Fitting an antibody to 4-carboxymuconolactone decarboxylase

The site on this bacterial 4-carboxymuconolactone decarboxylase posed a problem of mixed chemistry. Acidic and basic side chains lay among nonpolar ones and exposed loop backbone, so a binder had to cover greasy surface without stranding polar groups. Every structure here was modeled, and every verdict on binding was a prediction drawn from a computed interface.

Target: MPIEGFEAGLKVRREVLGDEYVDRAFEGVTDFDREFQEFVTATAWGQVWTRDGLSRRDRSLLNLGMLAALGKSTELATHIRAGLGNGVTPDEISEVFRQVFIYCGAPAARAARRIAKQVLRDQGVDA

Starting antibody Fv: VH: EVQLQQSGPELEKPGASVKISCKASGYTFTDYYMNWVKQSNGKSLEWIGNISPYRGFKSYNQKFKGRATLTVDKSSSTAYMQLKSLTSEDSAVYYCARVYKHPQGMDYWGQGTTLTVSS VL: DIQMTQSPASLSASVGETVTITCRASKNIFDMVAWYQQKQGKSPQLLVYNANNLAEGVPSRFSGSGSGTQFSLKINSLQPEDFGSYYCQHENPIRSTFGGGTKLEIK

This is the structural model for those sequences.
Amino acid sequence: MPIEGFEAGLKVRREVLGDEYVDRAFEGVTDFDREFQEFVTATAWGQVWTRDGLSRRDRSLLNLGMLAALGKSTELATHIRAGLGNGVTPDEISEVFRQVFIYCGAPAARAARRIAKQVLRDQGVDA
Amino acid sequence: EVQLQQSGPELEKPGASVKISCKASGYTFTDYYMNWVKQSNGKSLEWIGNISPYRGFKSYNQKFKGRATLTVDKSSSTAYMQLKSLTSEDSAVYYCARVYKHPQGMDYWGQGTTLTVSS
Amino acid sequence: DIQMTQSPASLSASVGETVTITCRASKNIFDMVAWYQQKQGKSPQLLVYNANNLAEGVPSRFSGSGSGTQFSLKINSLQPEDFGSYYCQHENPIRSTFGGGTKLEIK
Repeated sequence: MPIEGFEAGLKVRREVLGDEYVDRAFEGVTDFDREFQEFVTATAWGQVWTRDGLSRRDRSLLNLGMLAALGKSTELATHIRAGLGNGVTPDEISEVFRQVFIYCGAPAARAARRIAKQVLRDQGVDA
Repeated sequence: EVQLQQSGPELEKPGASVKISCKASGYTFTDYYMNWVKQSNGKSLEWIGNISPYRGFKSYNQKFKGRATLTVDKSSSTAYMQLKSLTSEDSAVYYCARVYKHPQGMDYWGQGTTLTVSS
Repeated sequence: DIQMTQSPASLSASVGETVTITCRASKNIFDMVAWYQQKQGKSPQLLVYNANNLAEGVPSRFSGSGSGTQFSLKINSLQPEDFGSYYCQHENPIRSTFGGGTKLEIK
């Protein structure tokens, strides 16, 4: 059965993460992870990111906080780059990690700031 | 009432440096990024870069990186753009323009500063 | 980075006509487009942000549309004060690009 929301999810995923990133994500897919990639696209992107209860900017900022708190370095770096490309500012990213420090602890916030500093540098932002 | 008041016209020789100011009033200075835009021949618009007066983050168009320097003075609510190693191609009108920290376009612009670079 | 190809470069129209200016982005930028009007001898003024939101004080005869790579600015019932130059912009807080501009002249 086709997974409900895949086409809508693919559209939003490309808008948020960029065509090049999504193309690479699907080019690397094998039988081992095809169903997972399709499911993530259909559910996360097609059934959550498509909702208008929070804007895409708000969802991006929320995501940065959660990924920082969980210590998901690769995903955090990806979503910082995506956020910058979609209008999240360096100041907003810094504010998210202040919130992470207060509610999730200094080690999580410090690690997140280190990742963001490198992403900002790679994107041409002078701190 | 929001105002961005830029410094007056500049006349410089090739190889010199210039520093253009943009004094902001009528709003909370640290809530807005200050952007700088070059207009050549009264038509072409080029983004030079921006600076956050809140945390000091700066981003530059690669074309201007290394030659342009953006700074702010929070105490006077003034932004500055310095351009060094001037050539005749730098002759243009330069604008400052603010963008809210949750971006919604460049909603207010300075009056422009004319720079003429000639030998 | 992102190129913004704006067309037409110039346009002549009569008062009361409807005109459309277009802008094409070299990559998918979703709705991150702003539009500006610049009258002769004046600074640019914001008309539209995020593709379709009118800036404060802008008459409702202006509208923006588009998503992805194709964007348009439409002016209904053209007025004498609408002549001037129009620019699209890829609005991005760390990197921005303007279109080449459209000069709108009244016949």

Numbering runs sequentially along each chain. HC and LC mark the antibody's heavy and light chains, and residues without either label belong to the target. Each mutant was built from the working design, the best up to that point.

The first mutant was HC S52D/P103G with LC I94V. The serine had hydrogen-bonded to D91, the proline had rested on T89, and the isoleucine had nestled among L84, P90, Q123 and V125. Against the working design, predicted binding was far weaker. No reliable pose emerged, although placing a carboxylate beside D91 plausibly caused repulsion.

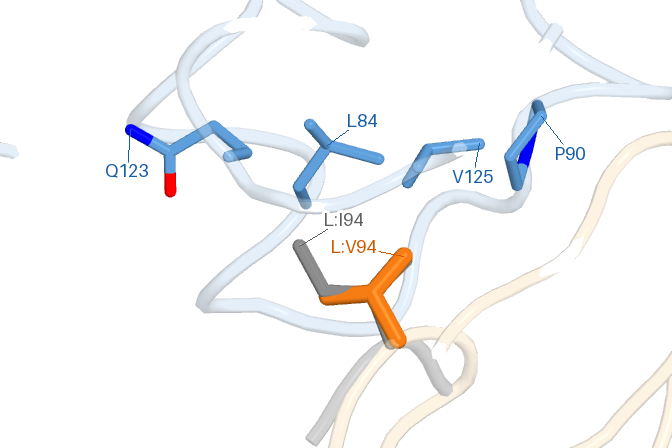
LC I94V near L84, P90, Q123 and V125, with the old side chain gray, the new one orange and target residues blue. Each close-up shows one of several predicted models, with close polar atoms joined by dashes; the text counts only contacts that most of the models share.

HC K58D/K101H with LC I94D replaced a lysine bonded backbone to backbone with D126, another that grazed T89 and E92, and the same isoleucine. Once these were introduced, the modeled interaction weakened sharply. The complex could not be placed with confidence. Burying an aspartate among nonpolar groups would be costly, and the other might have repelled D126.

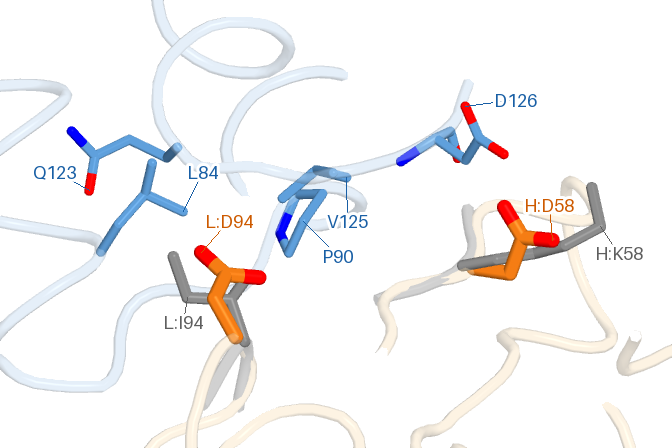
LC I94D and HC K58D laid onto the earlier pose, near L84, P90, V125 and D126.

HC Y54K/P103G with LC I94V revisited the proline and isoleucine and removed a tyrosine that lay against D91 and hydrogen-bonded to E95. Here, predicted binding got much worse. The lysine only brushed those acids, the glycine left T89, and the valine kept its nonpolar partners but missed Q123. These small losses may have added up.

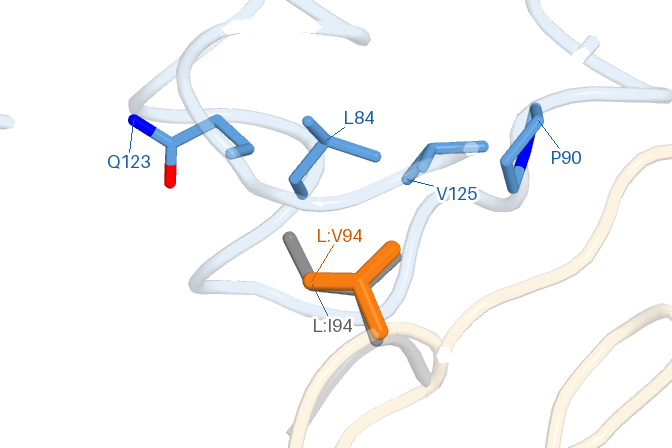
LC I94V beside L84, P90, Q123 and V125.

HC K101I with LC N92H exchanged the lysine grazing T89 and E92 and an asparagine hydrogen-bonded to the backbone of L84 and G85. The computed advantage went to the mutant, which became the working design. The isoleucine's backbone bonded to T89 and the histidine settled against L84. Elsewhere, HC R55 gained a salt bridge with D91, while HC H102 lost its bond to R57. Closer seating may have helped, though neither mutation was tested alone.

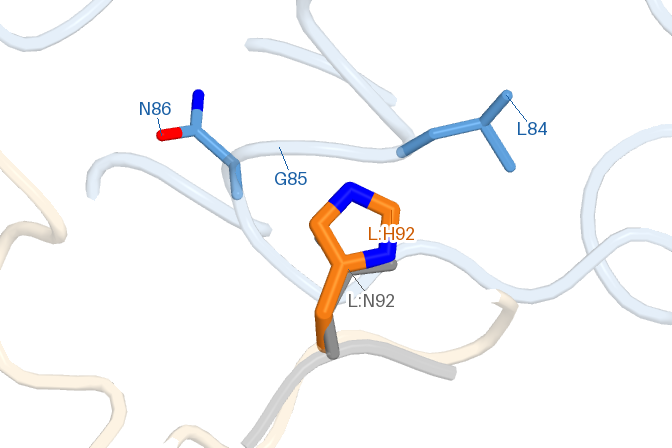
LC N92H beside L84, G85 and N86.

LC H92R/P93R altered that histidine on L84 and a proline covering L84, G87 and T89. The predicted outcome was a steep decline. The arginines found backbone hydrogen bonds at E15, R81, L84 and G85, but coverage of G87 and T89 at this spot vanished, as did the salt bridge from HC R55 to D91. Long, charged side chains probably shifted the antibody out of its fit.

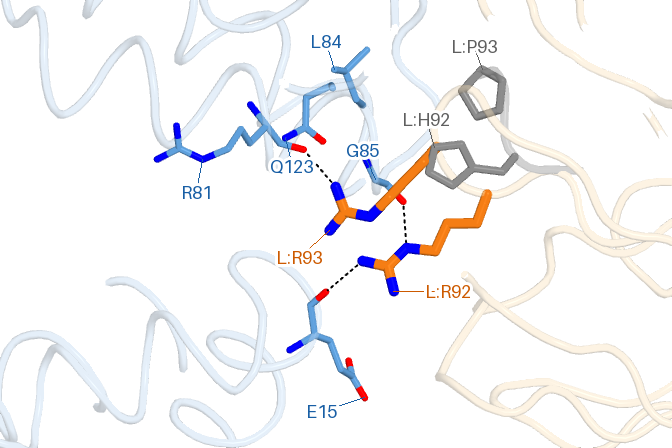
LC H92R/P93R near E15, R81, L84 and G85, with the old binder laid onto the new pose.

HC S59L/I101R with LC I94A changed a serine skimming G124 and V125, the isoleucine bonded to T89, and the one between L84 and V125. Compared with the working design, modeled binding was much weaker. There was no trustworthy pose to inspect, but alanine would likely have left that nonpolar patch poorly filled.

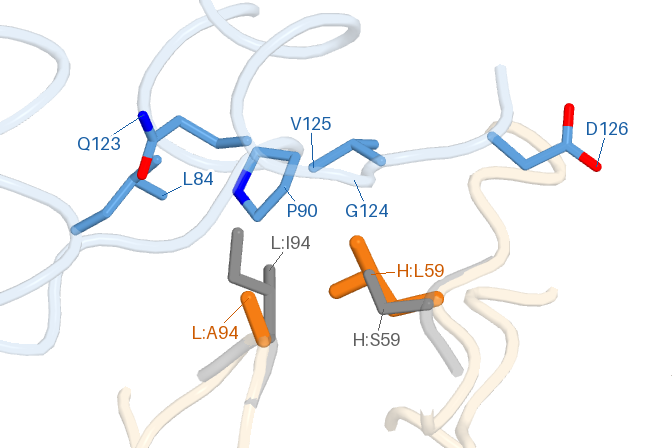
LC I94A and HC S59L near L84, P90, G124 and V125.

In HC Y33V/R55K/S59Y, the original tyrosine had lain on T89 and D91, hydrogen-bonding to the latter's side chain and backbone. The arginine had paired with D91 and E95 and bonded to S94, while the serine had skimmed G124 and V125. With these mutations, the predicted interaction weakened. The new tyrosine covered G124 and V125, but the valine hardly reached D91 and the lysine retained only the arginine's unfavorable proximity to R98. Lost polar contacts may have contributed.

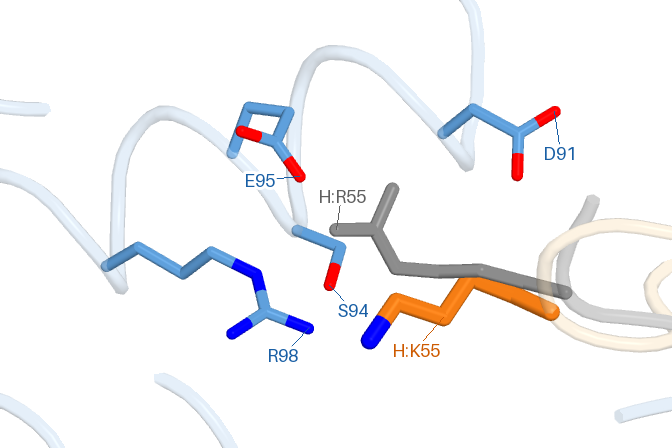
HC R55K near D91, S94, E95 and R98.

HC S52P/R55E/K58R replaced the serine bonded to D91, the arginine bridging D91 and E95, and the lysine alongside D126. In this case, computed binding got far worse. The new arginine added a salt bridge to D126, but the proline scarcely met D91, the glutamate made no lasting contact, and HC Y33 lost part of its hold. Proline may have distorted the loop, and glutamate was probably unwelcome near the acids.

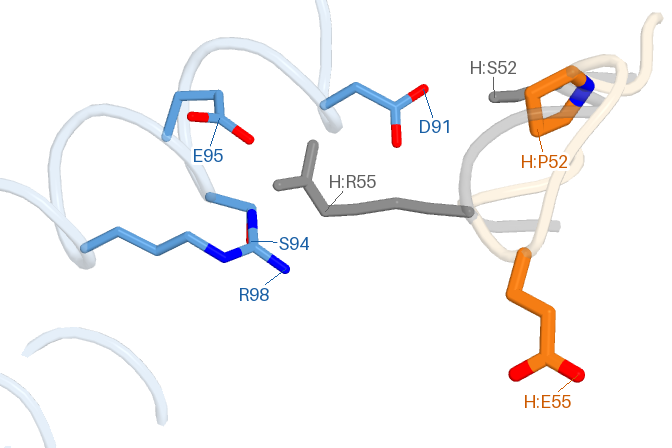
HC S52P/R55E near D91, S94, E95 and R98.

HC Y33N with LC R95Y altered the tyrosine on T89 and D91 and an arginine bonded to the side chain and backbone of Q123. The predicted advantage lay with the working design. The asparagine barely reached D91, the new tyrosine kept only the backbone bond, and HC R55 lost its salt bridge to D91. A polar group apparently could not substitute without sufficient reach.

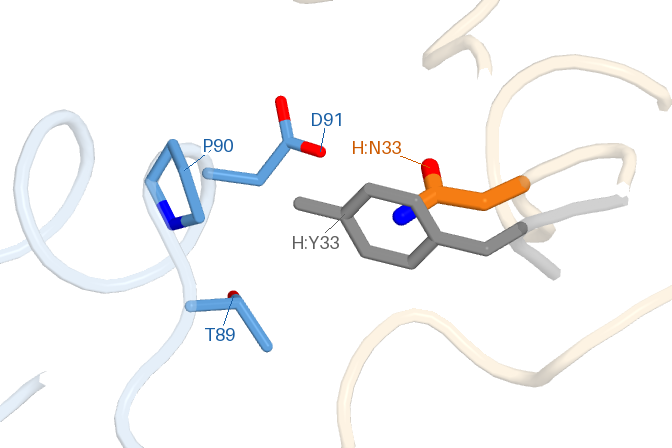
HC Y33N near T89, P90 and D91.

HC F57V with LC R95T shortened a phenylalanine spanning P90, D91, L120, V125 and A127, along with the arginine holding Q123. The modeled result was a decline in binding. The valine touched only P90, the threonine had no stable partner, and HC Y33 lost a bond to D91. Smaller side chains probably left too much surface uncovered.

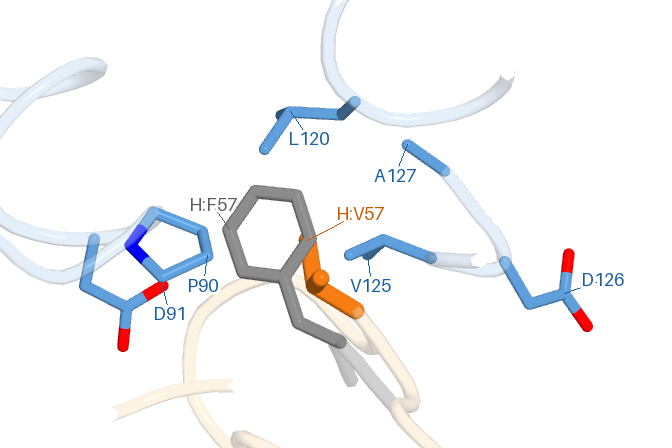
HC F57V near P90, D91, L120, V125 and A127.

HC Y33I/R55K returned to the tyrosine on T89 and D91 and the arginine paired with D91 and E95. Predicted binding was about equivalent to the working design's, which was retained. The isoleucine only grazed its neighbors and the lysine formed no salt bridge, so the contacts did not explain the tie. The earlier decline with HC Y33V/R55K/S59Y therefore seemed to owe more to valine or the added tyrosine than to lysine.

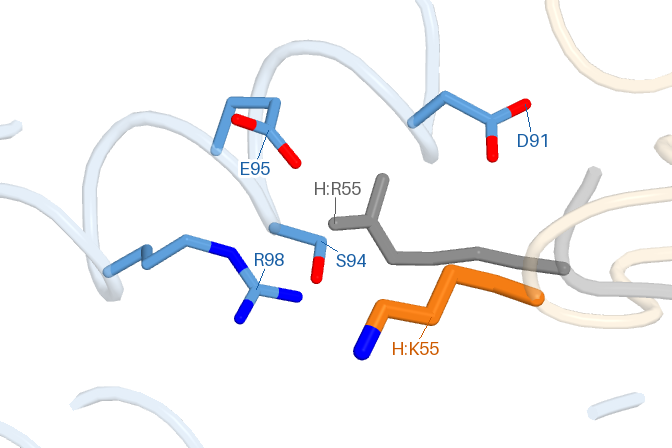
HC R55K beside D91, S94, E95 and R98.

HC Y54F/F57I changed a tyrosine that by now only brushed D91 and E95, plus the phenylalanine stretching from P90 to A127. Once they were in place, the computed interaction weakened. The new phenylalanine had no consistent contact, and the isoleucine reached only P90. As with valine, a branched side chain seemed unable to replace the broad ring at HC 57.

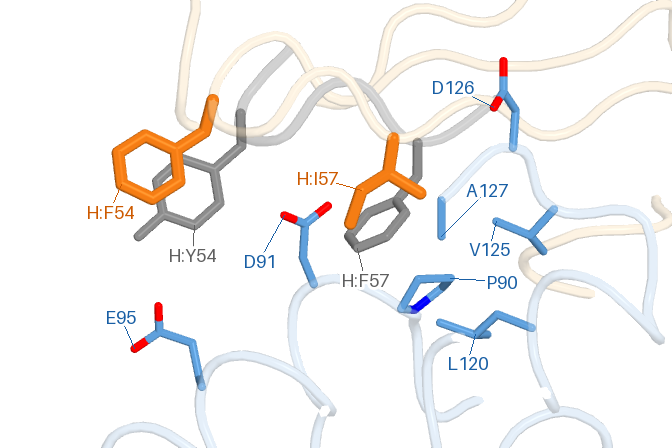
HC Y54F/F57I near P90, D91, E95, L120 and V125.

HC Y54E/I101K/P103G replaced that lightly engaged tyrosine, the isoleucine bonded to T89, and the proline resting on T89. Here, predicted binding stayed roughly where it was, and nothing was carried forward. The glutamate sat near D91 and E95 without evident penalty, and the glycine grazed T89. The lysine preserved the T89 bond, presumably because it came from the backbone. This hinted that LC H92 had mattered in the earlier gain.

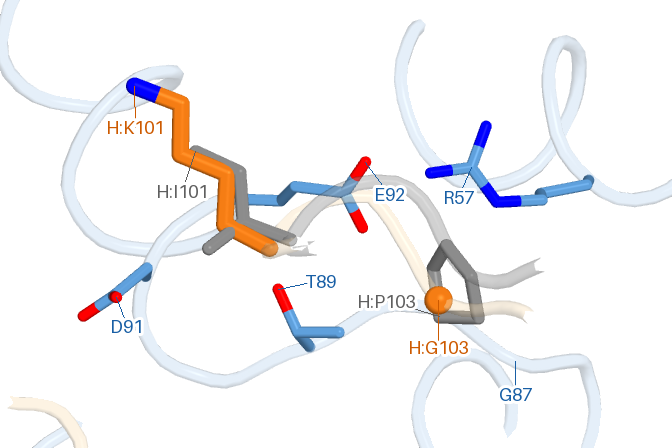
HC I101K/P103G near R57, T89, D91 and E92.

HC S52G/I101L/P103G removed the serine hydroxyl bonded to D91 and again changed the isoleucine and proline at T89. The modeled comparison was close to a tie, leaving the working design in place. Both glycines contributed little contact, while the leucine leaned on D91 and perhaps compensated. With HC P103G tolerated again, suspicion for the early setbacks shifted toward its companions, including LC I94V.

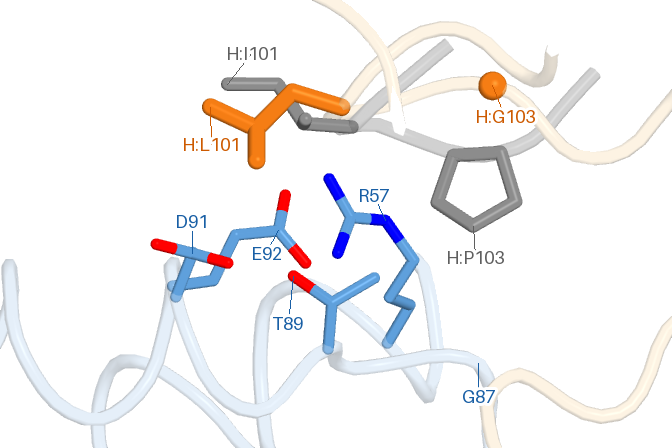
HC I101L/P103G near R57, T89, D91 and E92.

HC Y54R/R55L with LC F30N changed the tyrosine brushing D91 and E95, the arginine paired with them near R98, and a phenylalanine lying on E15, R56 and N86. The predicted outcome was an improvement, and this became the working design. The new arginine only skimmed the acids, while the leucine rested on D91, giving up the salt bridges but removing the like charge near R98. The asparagine hydrogen-bonded to R56, N86 and the G85 backbone, and LC N28 gained a bond to the E15 backbone. Better polar matching and reduced repulsion were both plausible causes, but they were not separated.

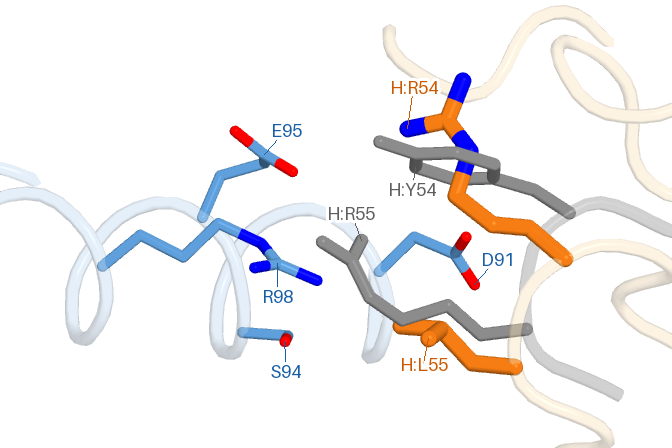
HC Y54R/R55L near D91, S94, E95 and R98.

That mutant was the best overall, carrying HC Y54R/R55L/K101I and LC F30N/N92H. Its interface was modeled with confidence, and its predicted binding was far better than the starting antibody's.

Final design: VH: EVQLQQSGPELEKPGASVKISCKASGYTFTDYYMNWVKQSNGKSLEWIGNISPRLGFKSYNQKFKGRATLTVDKSSSTAYMQLKSLTSEDSAVYYCARVYIHPQGMDYWGQGTTLTVSS VL: DIQMTQSPASLSASVGETVTITCRASKNINDMVAWYQQKQGKSPQLLVYNANNLAEGVPSRFSGSGSGTQFSLKINSLQPEDFGSYYCQHEHPIRSTFGGGTKLEIK

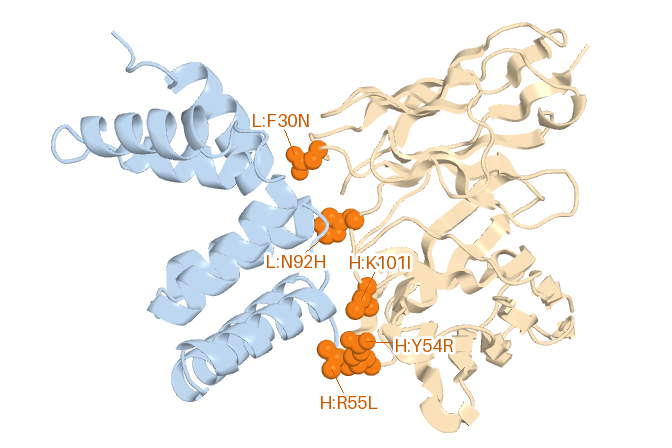
The whole final complex, with the target pale blue, the binder pale orange and side chains that differ from the start as orange spheres.

The predictions favored full-sized nonpolar side chains over the surface around P90 and V125, with phenylalanine at HC 57 and isoleucine at LC 94. Every mutant altering either fared worse, though always alongside other mutations. Around T89 and D91, the favored design kept hydrogen bonds from HC Y33, HC S52 and the HC I101 backbone, although some replacements there were tolerated. At the edges, it held D126 through the HC K58 backbone, Q123 through LC R95 and E92 through HC H102.

The models also favored histidine at LC 92 and proline at LC 93 against L84 and the adjoining loop, asparagine at LC 30 facing R56 and N86, and neutral leucine at HC 55. HC 54 and HC 103 appeared more forgiving. The changes to avoid, judging from these combined mutations, were shrinking the nonpolar anchors, placing acids at HC 52, HC 55, HC 58 or LC 94, putting proline at HC 52, and crowding L84 with arginines.